# Substitutions in a minibinder against a Cohnella AraC family regulator

The target is an AraC family transcriptional regulator from Cohnella, possibly a single domain of it.

Target sequence: MQQHYAESLTVSALASRFHFSPDYLTRLMKQTTGLAPSVLIAQYRMNKAKHLLVHTNDAIQQISRETGYPDIAVFSRTFKKHTGQSPTLYRQEQWGGGARLREKKPK

Starting binder, the initial lead: NLPSKKEIKEIEKKIKILEKQAEKNAEFNPEIRKILKKIIKRIKKKAKKNPKRAKQLIHLFGFVLFINQ

Predicted structure:
Amino acid sequence: MQQHYAESLTVSALASRFHFSPDYLTRLMKQTTGLAPSVLIAQYRMNKAKHLLVHTNDAIQQISRETGYPDIAVFSRTFKKHTGQSPTLYRQEQWGGGARLREKKPK
Amino acid sequence: NLPSKKEIKEIEKKIKILEKQAEKNAEFNPEIRKILKKIIKRIKKKAKKNPKRAKQLIHLFGFVLFINQ
Repeated sequence: MQQHYAESLTVSALASRFHFSPDYLTRLMKQTTGLAPSVLIAQYRMNKAKHLLVHTNDAIQQISRETGYPDIAVFSRTFKKHTGQSPTLYRQEQWGGGARLREKKPK
Repeated sequence: NLPSKKEIKEIEKKIKILEKQAEKNAEFNPEIRKILKKIIKRIKKKAKKNPKRAKQLIHLFGFVLFINQ
């Protein structure tokens, strides 16, 4: 069985794409912005996860994989750190609050 | 290694393009807009004195823009 490789959003893969060694990208970004590249990648992944949680019925484990977290425990901790809520609770609060039909436009 | 006038002009032209790209992205990501603007400010500081560093910062801008598409 061939596994489908999702594009890696790691510091190493992105550094190579933009013609940096990973160490140099990290140093340059910290010097310039005060942030490590991993902080921005995590924020991007978490914003994508929020969208998927609200606008799809995808399982939490599937969203974890689609946002670049093969380990759902790491995903859940990181998501809670970013938003203050577990992925399950975040989805429940966005959907729960009454008998509400889901949107008819999937995203 | 003193930079040529041509090299400096090319960096300054690129800065204008990066400013437009940062404003376009800011419609959806205000925190990213701040980061992109900070990089542009640094590029402007380095453009005449250290164009190699300015070019590296242009690549950094590209990295930040890419992960926020």

All structures and binding outcomes here are computed, not measured.

## R42Y/L60A

Binder R42, in helix 2, packs against target T32, and L60, in helix 3, against target L28, M29 and T32. Relative to the current lead, R42Y/L60A sharply lowers predicted affinity. No reliable pose emerges. Alanine probably leaves a hydrophobic gap, though tyrosine may share the blame.

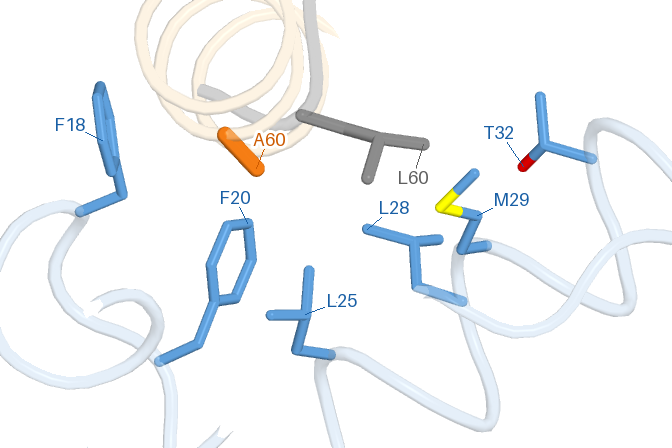
L60A laid onto the lead's pose near target L28, M29 and T32, with the old side chain gray, the new one orange and target residues blue. Each close-up shows one of several predicted models, with close polar atoms joined by dashes; the text goes by what most predictions agree on, which may be fewer bonds.

## L57F/F66I

In helix 3, L57 rests on target L28 and T32, while F66 covers target L14, R17 and F18. The predicted effect of L57F/F66I on binding is a large reduction. The binder cannot be placed with confidence. Isoleucine may cover the target less well than a flat ring, but the two effects cannot be separated.

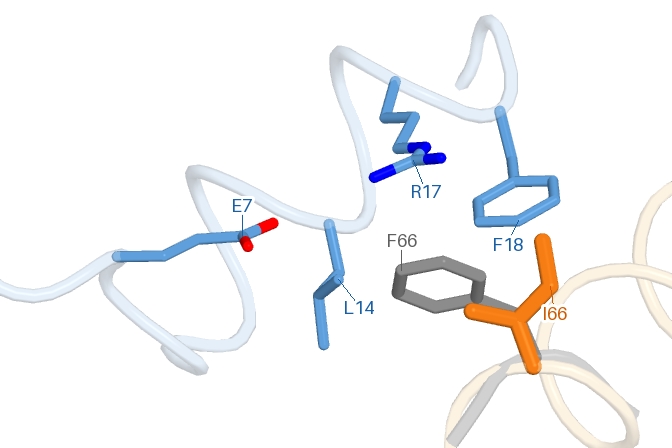
F66I laid onto the lead's pose beside target L14, R17 and F18.

## I39S/Q69Y

Helix 2 residue I39 packs against target T32 and T33, and the terminal Q69 grazes target Y44. According to the prediction, I39S/Q69Y binds worse than the current lead. S39 only brushes T32, and Y69 finds no lasting contact. The pose shifts, with binder R42 moving to target L28 and Q31 and binder H59 leaving target F20. Serine is probably too small to brace helix 2 against the threonines.

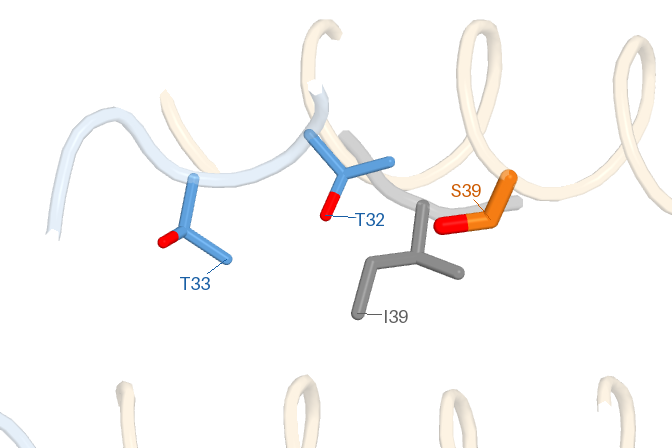
I39S beside target T32 and T33.

## I39G/L57V

Both I39 and L57 touch target T32, with I39 also reaching T33 and L57 reaching L28. With I39G/L57V, predicted binding weakens. V57 keeps its partners, but G39 hardly meets either threonine, and the pose shifts again. Glycine removes the side chain and destabilizes helices, making it the likelier cause, although it is not tested alone.

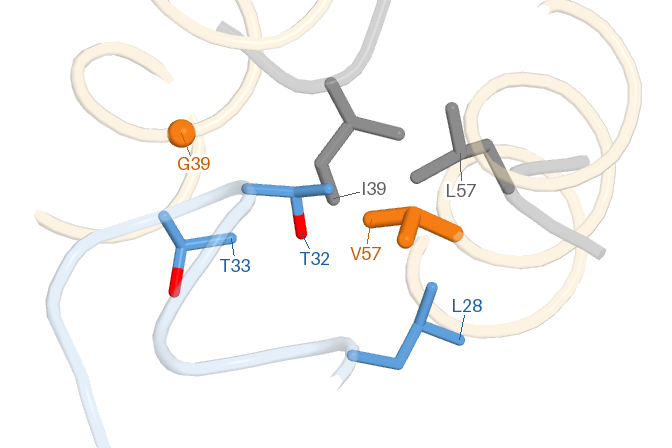
L57V and I39G beside target L28, T32 and T33.

## E31P

Binder E31, in helix 2, has no persistent target contact. If the binder acquires E31P, the complex is expected to be much less stable. No dependable pose is found. Proline lacks a backbone amide hydrogen and may distort the helix that presents I35 and I39 to the target.

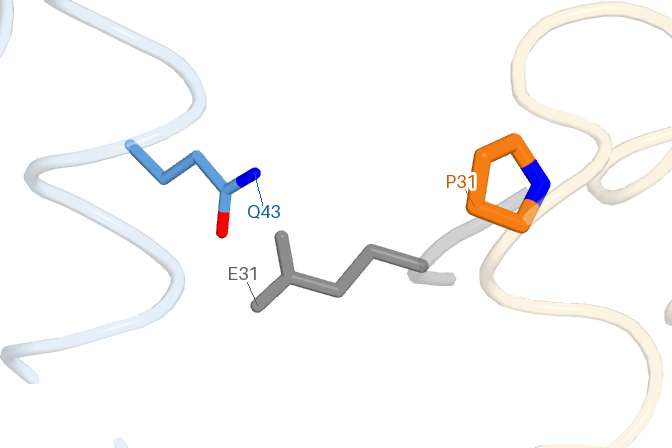
E31P laid onto the lead's pose near target Q43.

## I32N

Binder I32, also in helix 2, only grazes target L40. In the model, I32N appears to impair binding severely. The placement becomes uncertain, which so slight a contact hardly explains. The isoleucine may support the binder's own fold, a role that suits polar asparagine poorly.

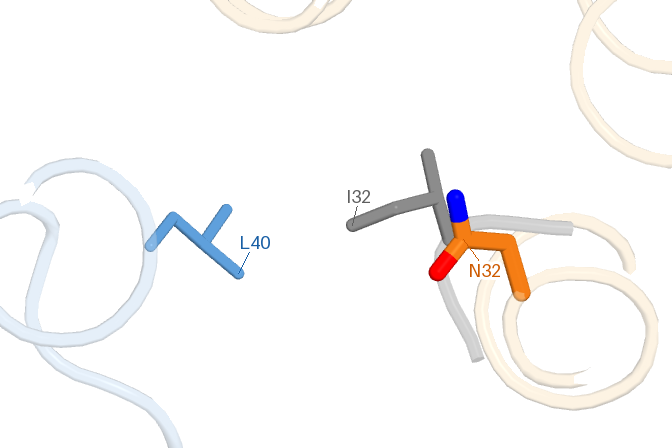
I32N laid onto the lead's pose near target L40.

## L60V

Binder L60 sits against target L28, M29 and T32. With the current lead as the baseline, L60V greatly lowers predicted affinity. Again there is no trustworthy pose. Valine is hydrophobic but shorter and branched next to the backbone, so this site probably depends on leucine's reach and shape.

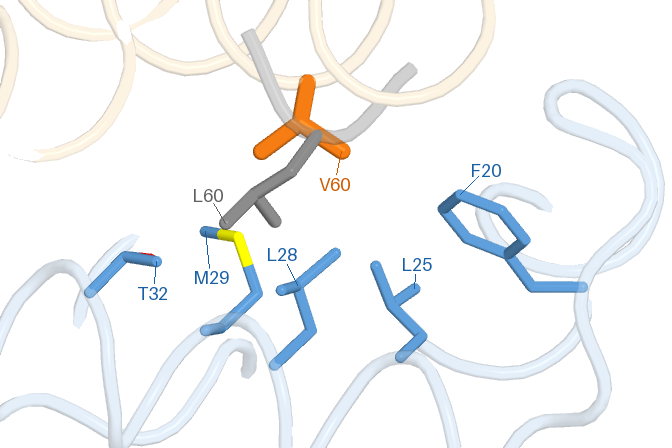
L60V near target L25, L28, M29 and T32.

## E31L/Q56V/G62D

Binder E31 has no regular partner. In helix 3, Q56 packs on and hydrogen-bonds to target Y24, and G62 skims target F18. The computed effect of E31L/Q56V/G62D on binding is roughly neutral, so it is not kept. L31 reaches target L35, V56 still packs on Y24 without the hydrogen bond, and D62 stays marginal. Either that bond matters little or the new packing offsets its loss.

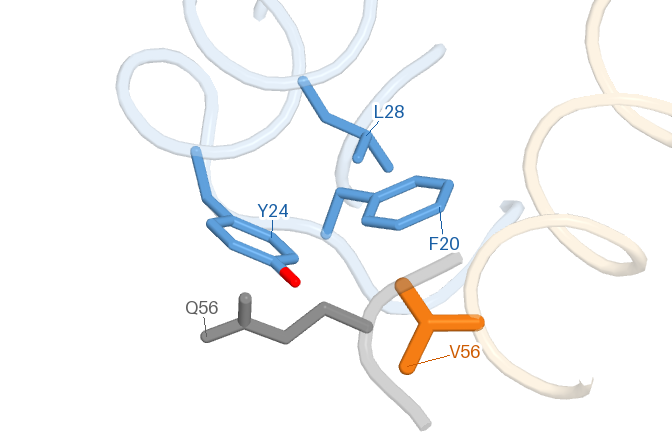
Q56V beside target F20, Y24 and L28.

## I35L/F63M/V64L

Helix 2 residue I35 touches target T33. In helix 3, F63 lies among target L14, F18, L25, M29 and P37, and V64 meets target L40. According to the prediction, I35L/F63M/V64L binds far worse than the current lead. No convincing pose remains. All the replacements are hydrophobic, which suggests a mismatch in shape, but none can be singled out.

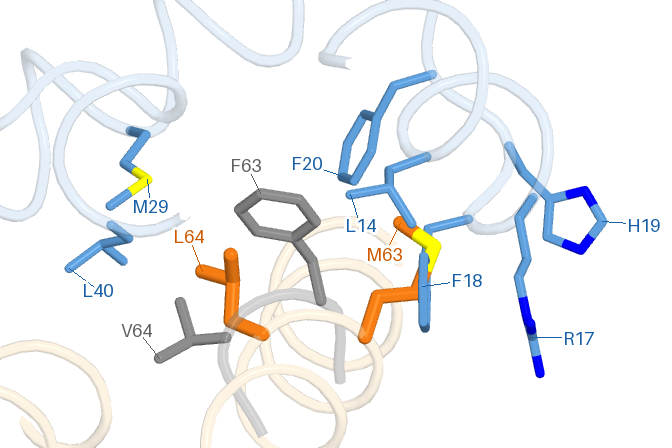
F63M and V64L laid onto the lead's pose near target L14, F18, M29 and L40.

## H59R

Binder H59, in helix 3, packs against target F20. With H59R, predicted binding improves, and this variant becomes the current lead. R59 retains the F20 packing and adds hydrogen bonds to the backbone of target F18 and H19. Arginine's length probably lets it lie along the ring while its guanidinium group reaches carbonyls where the target helix turns into a loop.

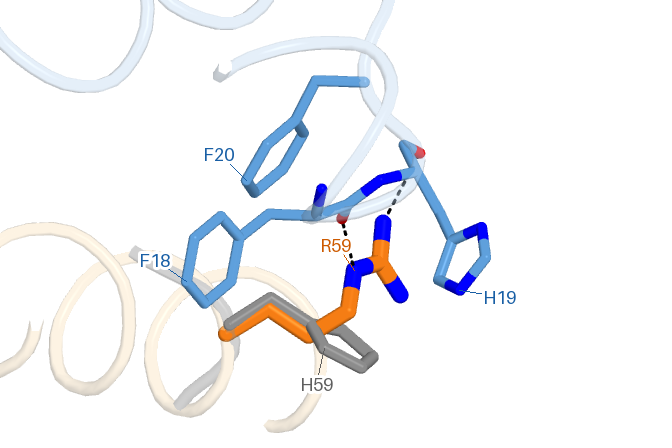
H59R beside target F18, H19 and F20.

## R53V/Q56A

In helix 3 of the current lead, R53 hydrogen-bonds to target Y24 and Q31, and Q56 bonds to and packs on Y24. If the binder acquires R53V/Q56A, the complex is predicted to be far less stable. The pose is no longer well defined. Shortening both side chains may leave Y24 uncovered, whereas the earlier Q56V still packed against it.

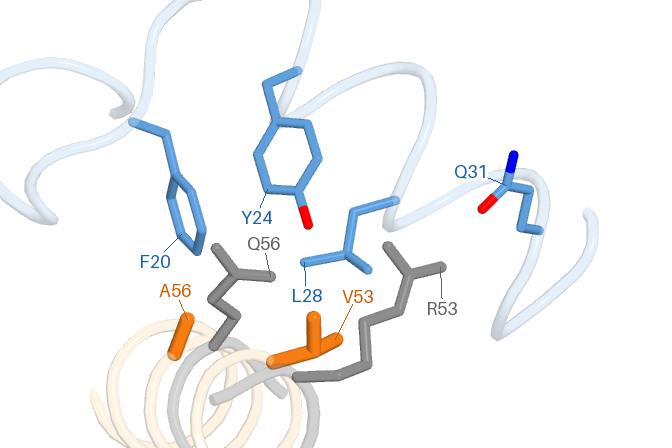
Q56A and R53V laid onto the lead's pose near target Y24, L28 and Q31.

## R53E

Here R53, the hydrogen-bond partner of target Y24 and Q31, changes alone. R53E appears to have little effect on modelled binding and is not adopted. E53 makes no lasting contact, and binder Q56 also loses its bond to Y24. These polar contacts therefore seem dispensable, and their loss alone is unlikely to explain R53V/Q56A.

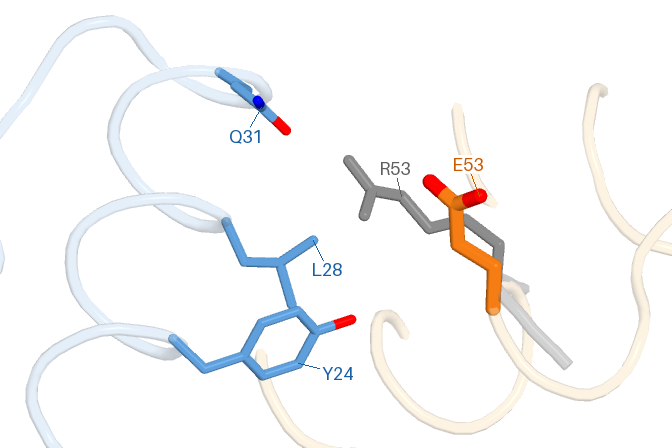
R53E near target Y24, L28 and Q31.

## L57I/L60Q

Binder L57 and L60 share target L28 and T32, and L60 also meets M29. Against the current lead, L57I/L60Q lowers predicted affinity substantially. No credible pose results. A polar amide probably suits the hydrophobic site at position 60 poorly, though L57I may contribute.

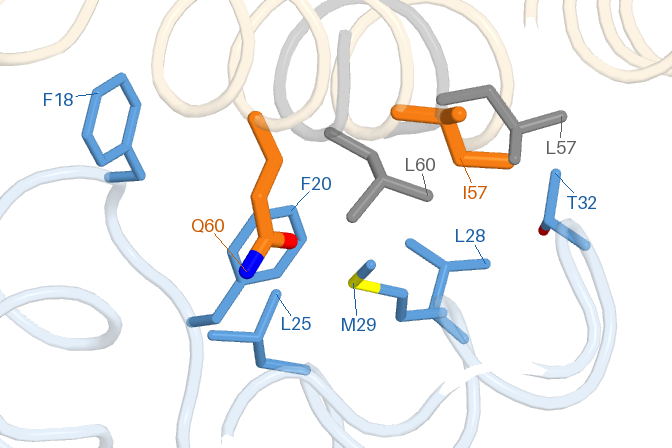
L60Q and L57I laid onto the lead's pose near target L28, M29 and T32.

## F63L/F66R

Binder F63 contacts target L14, F18, L25, M29 and P37, while F66 spans target L14, R17 and F18. The predicted effect of F63L/F66R is about neutral, and the lead stands. L63 keeps L14, F18 and L25 and picks up F20, suggesting that a ring is unnecessary there. R66 still packs on F18 but brings a positive charge close to R17, with no evident net cost in this pairing.

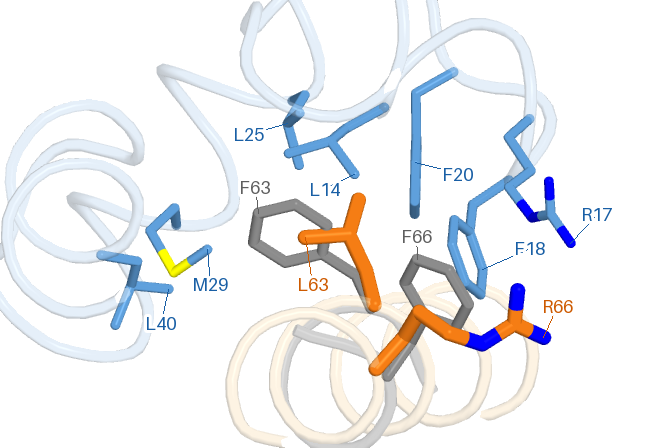
F63L and F66R beside target L14, R17, F18, F20 and L25.

## R42M/L60W/Q69H

Binder R42 touches target T32, L60 packs on target L28, M29 and T32, and Q69 brushes target Y44. According to the prediction, R42M/L60W/Q69H binds much worse than the current lead. In a shifted pose, W60 meets target F18, F20, L25, M29 and L40, M42 packs on L28 and T32, and H69 has no steady partner. Tryptophan's bulk may displace the binder despite its wider contacts, though the other substitutions could contribute.

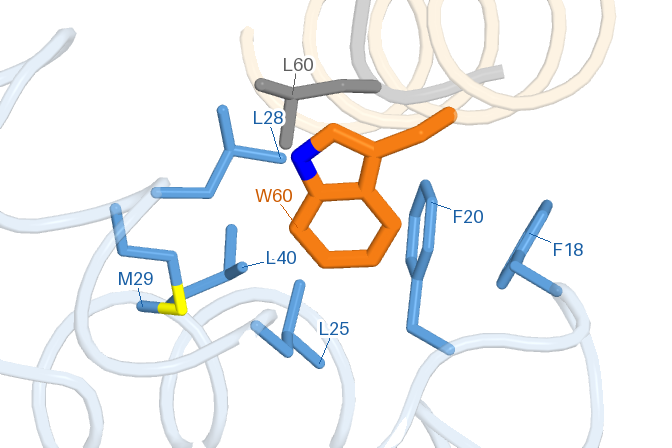
L60W near target F18, F20, L25, M29 and L40, with the old binder laid onto the new pose.

## L57Y

Binder L57 lies against target L28 and T32. With L57Y, predicted binding holds about steady, and leucine stays. Y57 keeps both partners, with small contact gains and losses elsewhere. This position evidently has room for a ring, which points toward F66I, or the combination, as the trouble in L57F/F66I.

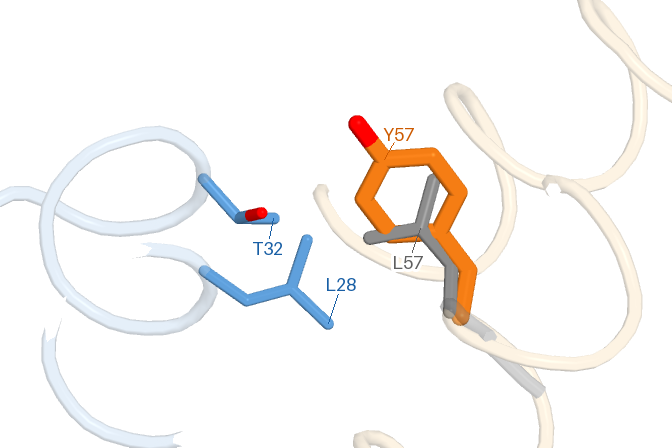
L57Y beside target L28 and T32.

## S4R/F63M/F66Y

S4, in helix 1, has no regular target contact. F63 sits among target L14, F18, L25, M29 and P37, and F66 covers target L14, R17 and F18. If the binder acquires S4R/F63M/F66Y, the complex is expected to be more stable, so all three are carried forward. R4 still has no steady partner, M63 keeps L14, F18 and L25, and Y66 retains phenylalanine's contacts. The contacts do not explain the gain, but methionine at 63 is tolerated here despite the result for I35L/F63M/V64L.

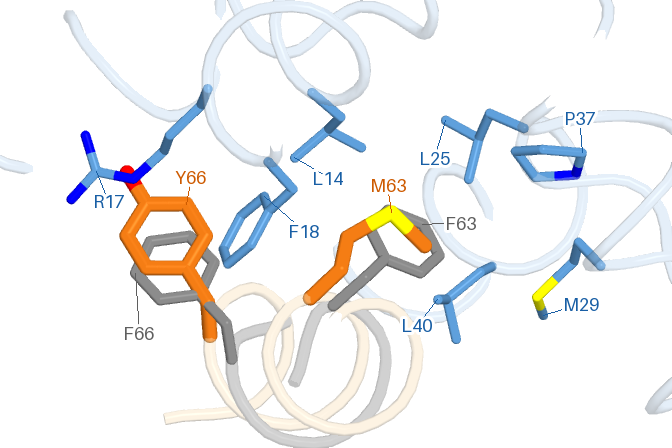
F63M and F66Y beside target L14, R17, F18 and L25.

## I35V/N68F

In the current lead, binder I35 packs on target T33 and L35, while N68, at the end of helix 3, makes no lasting contact. I35V/N68F appears to improve predicted binding and becomes the lead. V35 keeps only T33, but F68 now packs on target L40 and Y44. The added hydrophobic contact is the likelier source of the gain, although neither substitution is tested alone.

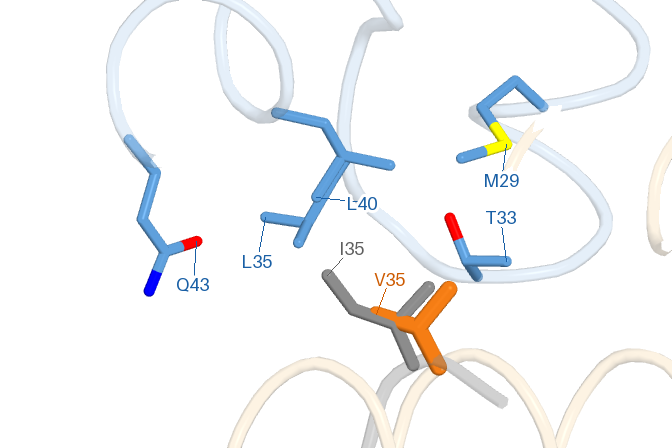
I35V near target T33 and L35.

## The resulting design

The best design carries S4R/I35V/H59R/F63M/F66Y/N68F and is predicted to bind far better than the starting binder, with a confidently modelled interface.

Final sequence: NLPRKKEIKEIEKKIKILEKQAEKNAEFNPEIRKVLKKIIKRIKKKAKKNPKRAKQLIRLFGMVLYIFQ

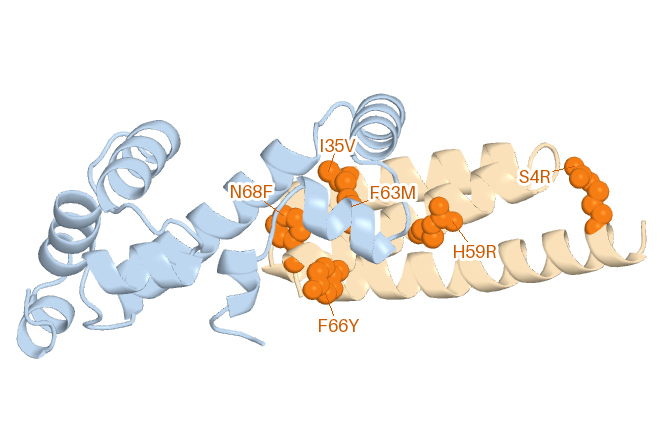
The final complex, with the target pale blue, the binder pale orange and side chains that differ from the start as orange spheres.

## What this target wants from a binder

The predictions favor a largely hydrophobic face on binder helix 3. Leucine at 60, against target L28, M29 and T32, looks especially important, since every variant replacing it fares much worse. Position 57 accepts leucine or tyrosine. Position 63 takes methionine, leucine or phenylalanine against target L14, F18 and L25, and V64 meets target M29 and L40.

Toward the binder's C-terminus, the favored design places Y66 over target Y5, L14, R17 and F18, I67 against target L9, L14 and Y44, and aromatic F68 on target L40 and Y44. The backbone at 66 and 67 also hydrogen-bonds to target Y5.

Among polar residues, arginine at 59 has the clearest support, packing on target F20 while bonding to the F18 and H19 backbone. The hydrogen bonds from binder 53 and 56 to target Y24 seem optional. On helix 2, the predictions favor hydrophobic residues at 35 and 39 against target T32 and T33, flanked by binder K38 and R42.

The computed results argue against smaller, polar or much bulkier residues at binder position 60, very small ones at 39, proline at 31, asparagine at 32, and shortening 53 and 56 together.